# Refining a minibinder against an NlpE-like protein

The surface covered by this 86-residue minibinder spanned several strands, a helix and neighbouring loops of an NlpE-like protein from Leeuwenhoekiella. It offered aromatic side chains, acidic groups and exposed backbone, which the binder met with its third and fourth helices.

Target sequence: MRLLLIFSIILIASGCKSDKVLELDKIEGFPTKMIGCSCYYAVSEEEFAAQKFIYLDKYGEAPGMINVAGDLIAVDPENKDLKNYQIQIEVEKEVQLDQELFHKEGILTVTAPDGAVFTTPIYGECGC

Starting binder: QHFSYDIEEVAEKIVENNDLELMNEVLQELLKEAKEAKSYEELLKVRERMQYFAKQLAERGFPELEAPRQLLKVHNKIQKILEEKQ

The predicted pose of the binder on its target:
Amino acid sequence: MRLLLIFSIILIASGCKSDKVLELDKIEGFPTKMIGCSCYYAVSEEEFAAQKFIYLDKYGEAPGMINVAGDLIAVDPENKDLKNYQIQIEVEKEVQLDQELFHKEGILTVTAPDGAVFTTPIYGECGC
Amino acid sequence: QHFSYDIEEVAEKIVENNDLELMNEVLQELLKEAKEAKSYEELLKVRERMQYFAKQLAERGFPELEAPRQLLKVHNKIQKILEEKQ
């Protein structure tokens, strides 16, 4: 039983070791296409302070935004069609900083339609 | 328009002196202009100036976490005003 579990873990890890790595560029500054209350995520506190973001959305709703090879692409974080970019945010910490301002930390996973994956810790703030 | 200060000069002063208070004064003035805008076109010009201000702070390497936090709040408030007019 333990050998089968070890083999299963190894097989899962081998399957997750795709040679397809997704790379995302930073989103610099505050895009005009992000209307109203929204969330801005960076890979670290330092990058957030520098206005270098990795992912933006409307509290988990469209439009979401990522930068793929210099192209700012609109995504729908709720759309599960595998022909589209898939967005998963695992929120590990959420703190209210102000009446309409929230701080979030966690893990972002972005999966491209071809199965390439980008995963990063995130430092984010959402508000109005 | 009731302000004619040079965004680049103000941003330089904010960054050189680590002057969050001056940054917040500029942001409150931009928000006031957005709230008082008489047309959608005037509001778009205010947003453009806010975006340029944020860009100037980032290009100069203003490292304070409070800066993007306040920029986010004001940017989103201006975008909310835009949404309400359309």

All structures and binding outcomes described here were computed, and none was measured. Each candidate was made from, and compared with, the best design so far, called the template.

## 1. A58K

Binder A58, in helix 3, rested against target Q51. For the A58K variant, the predicted affinity improved.

The lysine kept that contact, formed a salt bridge with target E28 and hydrogen-bonded to the backbone of target A50. Its length and charge probably reached partners that alanine could not. Elsewhere, binder K77 paired with target E100. A58K entered the template.

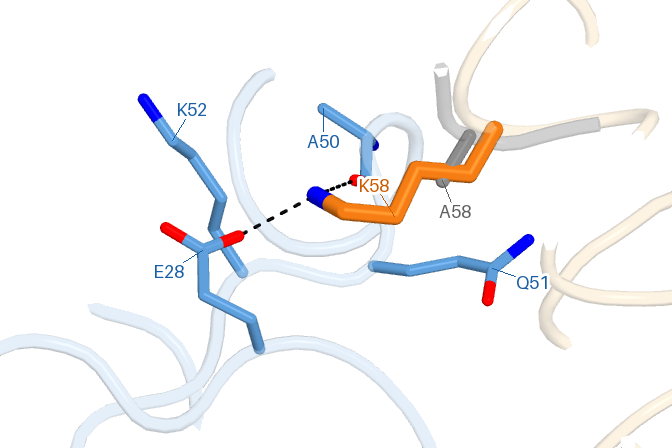
A58K, with the old side chain in gray, the new one in orange and target E28, A50, Q51 and K52 in blue. Only one of the repeated predictions is pictured each time, with dashes for its possible hydrogen bonds; the text goes by what most predictions agree on, which may be fewer bonds.

## 2. L72E and Q79E

In helix 4, binder L72 lay against target F30, Y40, F48, E125 and G127. Binder Q79 touched target I35 and hydrogen-bonded to the backbone of T32 and M34. Together, L72E and Q79E were expected to weaken the complex greatly.

No reliable bound arrangement emerged, and the template was kept. Burying a carboxylate among aromatic rings and beside another glutamate was a plausible cause, although neither change was tested alone.

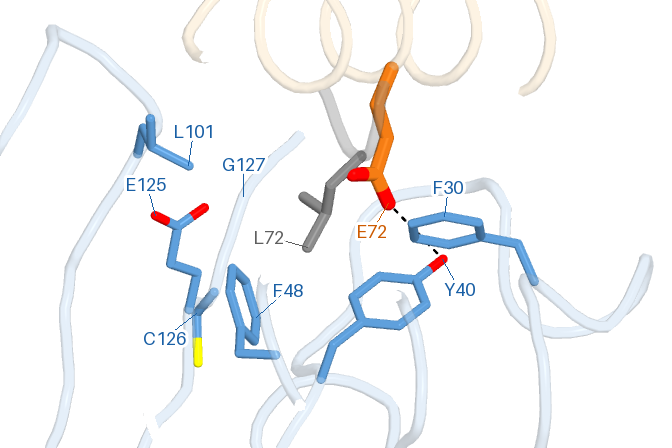
L72E among target F30, Y40, F48, E125 and G127.

## 3. L72E and H75R

This candidate combined L72E with H75R, one turn along helix 4, where the histidine shared the leucine's contact with target F30. The predicted effect was a far looser hold on the target.

The binder could not be placed with confidence, and the pair was dropped. Two poor results sharing L72E suggested that this position needed a nonpolar side chain, without clearing either accompanying change.

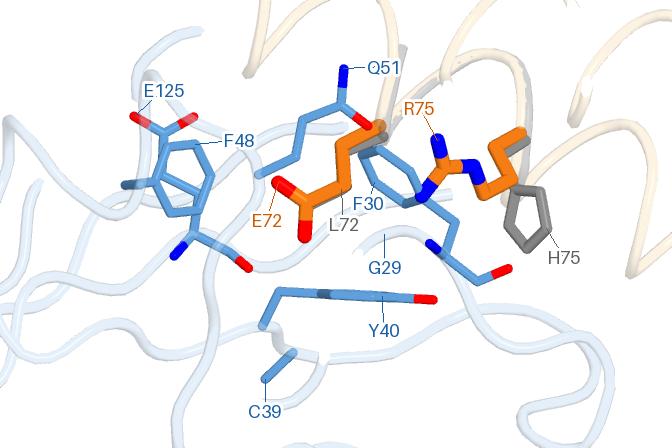
L72E and H75R laid onto the earlier design's pose, near target F30, Y40, F48 and E125.

## 4. K73Y and Q79H

Binder K73, in helix 4, formed a salt bridge with target D98 and touched L101, while binder Q79 bonded to the target's loop backbone. In the variant carrying K73Y and Q79H, the modelled hold was much weaker.

Its binding geometry was too uncertain to interpret. Losing the charge pair or fitting a rigid ring against the loop might have contributed. Neither change was kept.

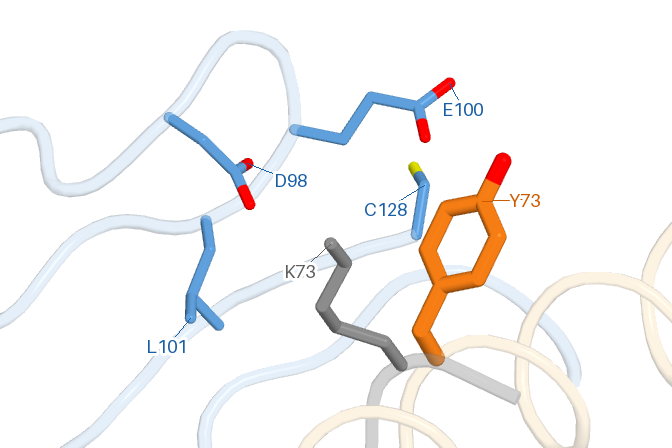
K73Y laid onto the earlier design's pose, beside target D98, E100, L101 and C128.

## 5. P68K

Binder P68, in helix 4, sat against target F48 and A49. For the P68K variant, the computed affinity declined sharply.

There was no dependable pose to inspect, but this largely nonpolar patch probably offered little compensation for stripping water from a charged amine. The template stood.

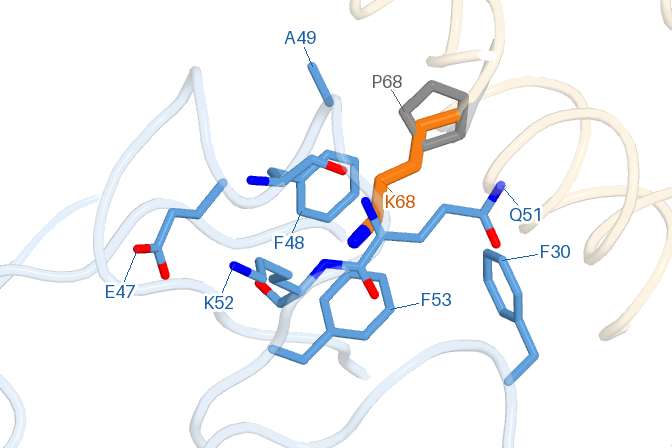
P68K laid onto the earlier design's pose, near target F30, F48, A49 and F53.

## 6. K58E

Binder K58 engaged target E28, Q51 and the backbone of A50. Reversing its charge with K58E was expected to weaken the complex severely.

The glutamate retained only target Q51, and contacts elsewhere disappeared, including that of binder L72 with target F48. Attraction to target E28 had probably become repulsion. Lysine stayed.

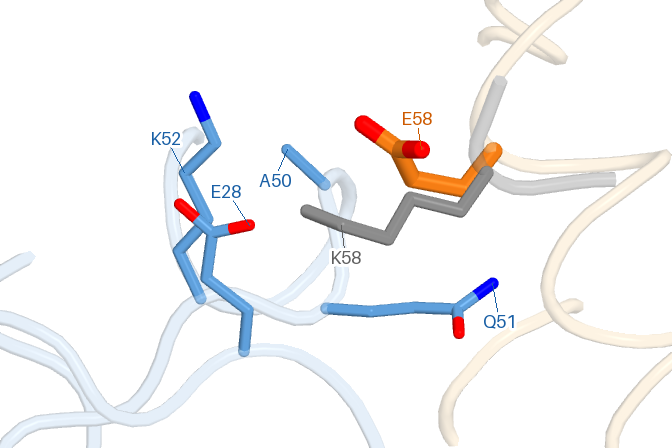
K58E with target E28, A50, Q51 and K52.

## 7. R69H

Binder R69, in helix 4, lay along target L97 and L101, hydrogen-bonded to Y123 and formed a salt bridge with E125. The change was R69H, and its predicted effect was a looser hold.

Histidine touched target F48 and hydrogen-bonded to E125, but gave up the salt bridge, the leucines and Y123. A shorter, mostly neutral side chain apparently could not replace arginine's reach and charge, and it was not adopted.

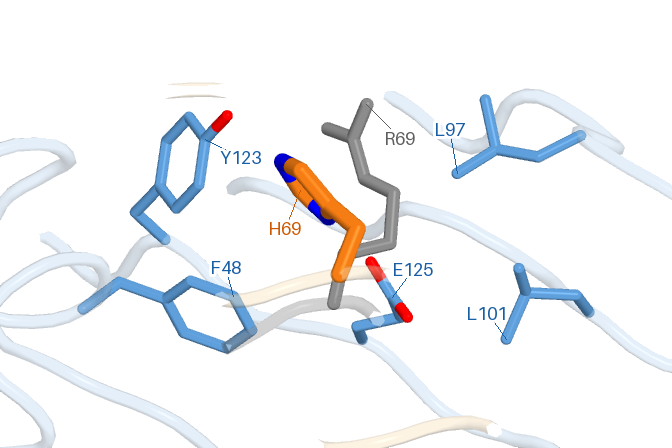
R69H with target F48, L97, L101, Y123 and E125.

## 8. P68L

P68L replaced the binder proline that touched target F48 and A49. In this variant, the binder's modelled hold was stronger.

Leucine kept both neighbours and added target F30 and Q51. Nearby contacts shifted, with binder P63 meeting target A50. Given the lysine result, the patch seemed to reward extra bulk when it was nonpolar. Removing proline may also have steadied the helix. P68L joined the template.

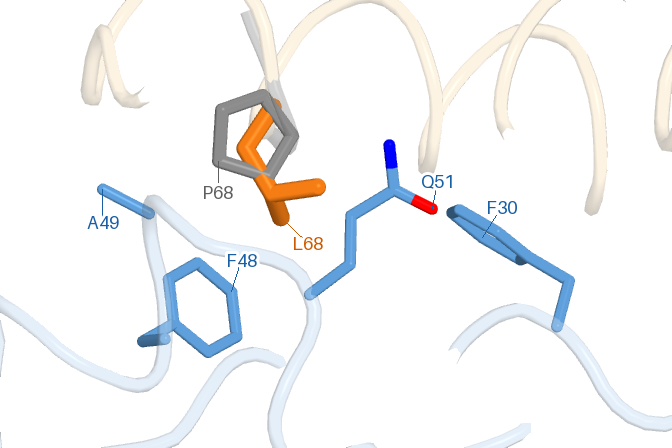
P68L with target F30, F48, A49 and Q51.

## 9. K58H

Binder K58 still paired with target E28 and contacted A50 and Q51. For the K58H variant, the predicted affinity fell steeply.

Histidine preserved the contacts with target A50 and Q51 and added G29, but lost E28. Binder R47, A54 and Q79 also lost hydrogen bonds. Because the bond to target A50 survived, positive charge looked like lysine's more important contribution. The template was retained.

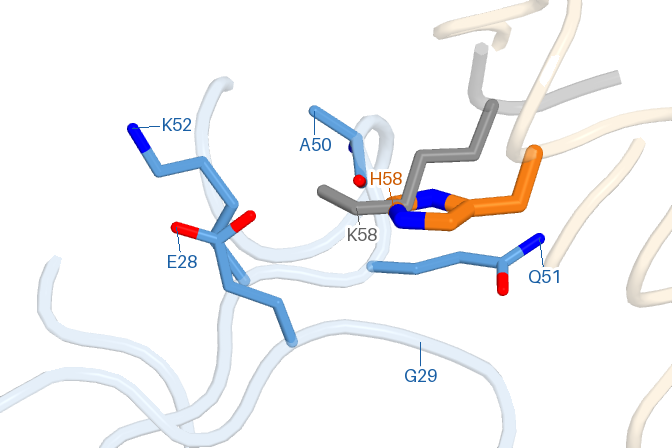
K58H with target E28, G29, A50 and Q51.

## 10. K55R

Binder K55, in helix 3, only grazed target Q51. K55R was expected to leave the complex essentially unchanged.

Arginine made the same marginal contact, so exchanging one positive side chain for another probably mattered little here. The change was not carried forward.

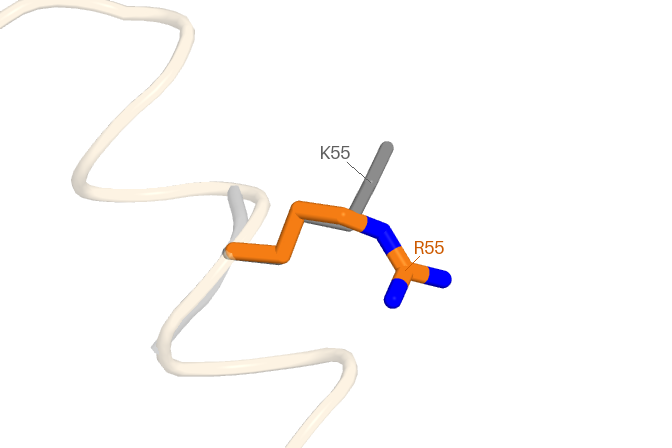
K55R, with no target residue close enough to be drawn.

## 11. N76F

Binder N76, in helix 4, touched target G127 and C128 and hydrogen-bonded to the G127 backbone. The change was N76F, and the computed effect was a tighter hold.

The ring spread across target S38, Y40, L101, C126, G127 and C128. Binder H75 also gained contact with target Y40, and binder L82 and Q86 with target I35. Covering this broad patch evidently outweighed the lost hydrogen bond. N76F became part of the template.

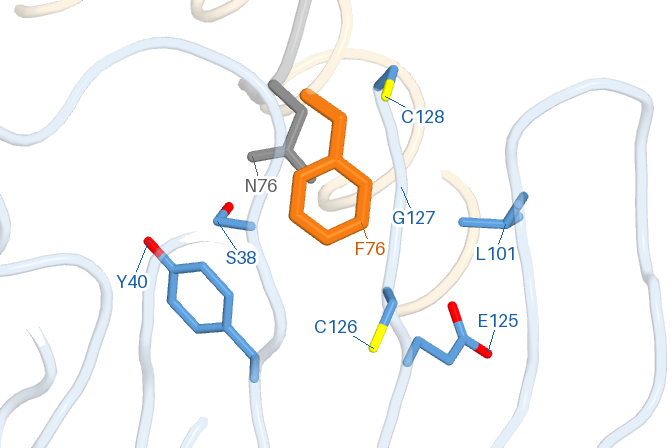
N76F with target S38, Y40, L101, C126, G127 and C128.

## 12. E33H and Q79N

Binder E33, in helix 2, had no lasting contact with the target. Binder Q79 touched target I35 and G36 and bonded to the backbone of M34 and G36. With E33H and Q79N together, the predicted hold was stronger.

Binder H33 likewise found no steady partner. The asparagine kept both hydrogen bonds and the contact with target I35, while binder H75 lost target F30. These contacts did not explain the gain, and neither change could be credited alone. Both entered the template.

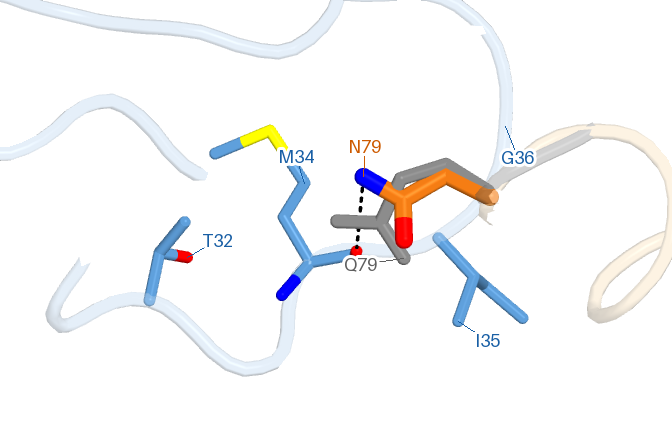
Q79N with target T32, M34, I35 and G36.

## 13. K73R and K80V

In helix 4, binder K73 paired with target D98, and binder K80 lightly brushed target G36 and C128. For the variant with K73R and K80V, the predicted affinity held roughly steady.

Arginine traded the salt bridge for contact with target L101, while valine settled against G36 and C128. Gains and losses may have cancelled, or each may have been small. The template stayed as it was.

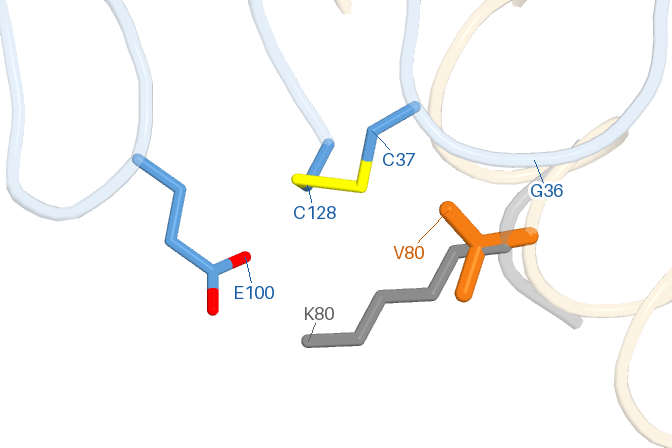
K80V with target G36, C37, E100 and C128.

## 14. A54Q and F76K

Binder A54, in helix 3, touched target F30 and bonded through its own backbone to target Q51. Binder F76 covered the patch around target Y40 and L101. A54Q and F76K together were expected to weaken the complex greatly.

No trustworthy pose was obtained. Replacing a well-packed ring with a charge was a likely cost, though glutamine might also have crowded target F30. Both changes were discarded.

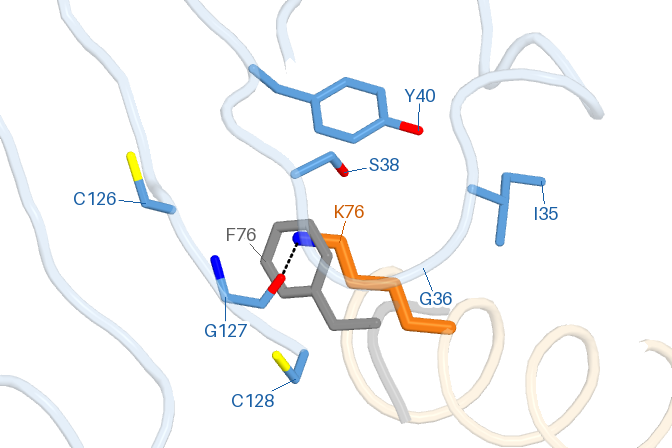
F76K with target S38, Y40, C126, G127 and C128.

## 15. K58R

K58R replaced the binder lysine that contacted target E28, A50 and Q51. The modelled hold was neither appreciably tighter nor looser.

Arginine kept the salt bridge with target E28 and touched G29 and Q51, but lost the bond to A50. This complemented the histidine result and supported charge pairing as the main requirement. The template kept its lysine.

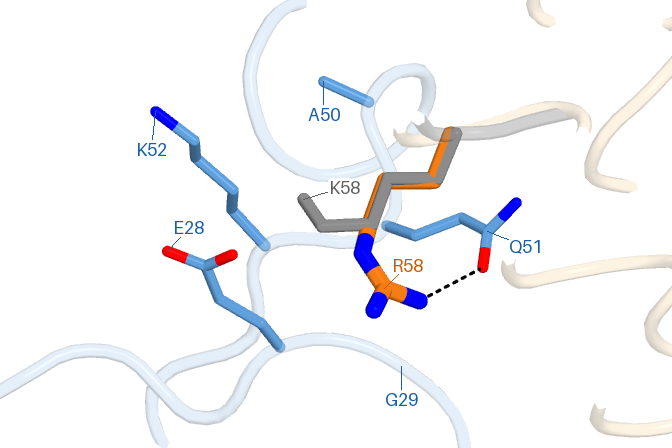
K58R with target E28, G29, A50 and Q51.

## 16. A54M and L65M

Binder A54 contacted target F30 and Q51, and binder L65, early in helix 4, leaned on target E45 and F48. In the variant with A54M and L65M, the predicted hold was weaker.

Binder M54 kept alanine's contacts, and M65 added target A49, Y123 and E125. However, binder K58 lost its close packing against target E28 and its hydrogen bond to A50. The longer side chains may have disturbed that fit, though their effects could not be separated. The pair was set aside.

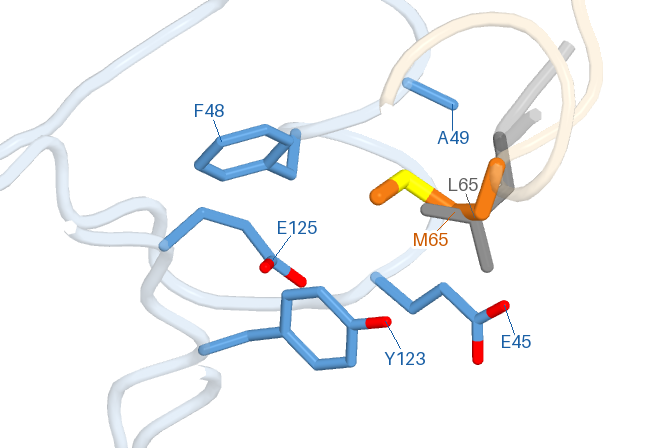
L65M with target E45, F48, A49, Y123 and E125.

## 17. F76N

Binder F76 lay across target S38, Y40, L101 and C126 through C128. For the F76N variant, which restored the original residue, the computed affinity declined.

Asparagine recovered its hydrogen bond to target G127 but touched only G127 and C128. The reversal reinforced the inference that broad coverage was worth more here than that bond. Phenylalanine stayed.

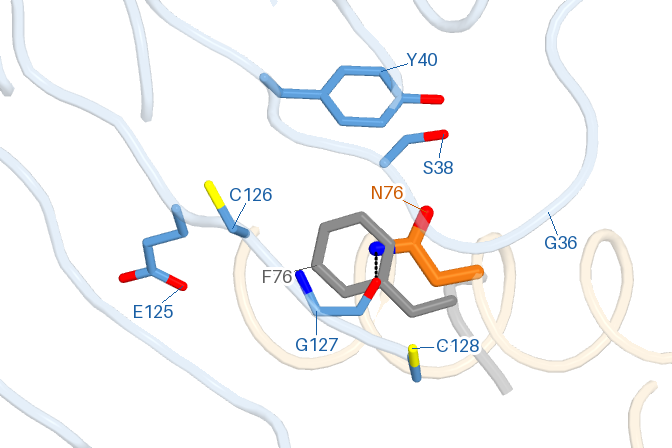
F76N with target S38, Y40, C126, G127 and C128.

## The resulting design and what the target wants

The best design carried E33H, A58K, P68L, N76F and Q79N, and was predicted to bind far better than the starting binder.

Final binder: QHFSYDIEEVAEKIVENNDLELMNEVLQELLKHAKEAKSYEELLKVRERMQYFAKQLKERGFPELEALRQLLKVHFKINKILEEKQ

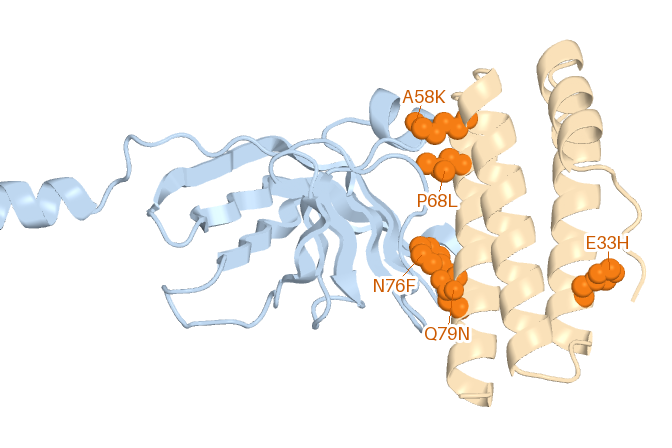
The whole final complex, with the target in pale blue, the binder in pale orange and the side chains that differ from the start as orange spheres.

The predictions favored a nonpolar face on binder helix 4: leucines at 68 and 72 against target F30 and F48, and phenylalanine at 76 over target Y40, L101 and the chain's end. Every candidate that put a charge at one of these positions fared far worse, although only P68K tested this alone.

Around that core, they favored long, positive side chains facing the target's glutamates: lysine or arginine at binder 58 for target E28, and arginine at binder 69 for target E125. Histidine at either position, or glutamate at 58, was disfavored.

At binder 79, the favored designs had a neutral amide against the target's loop backbone, though the evidence came only from paired changes. The predictions also argued against enlarging binder 54 and 65 together to methionine, which reached more of the target yet lowered the expected affinity.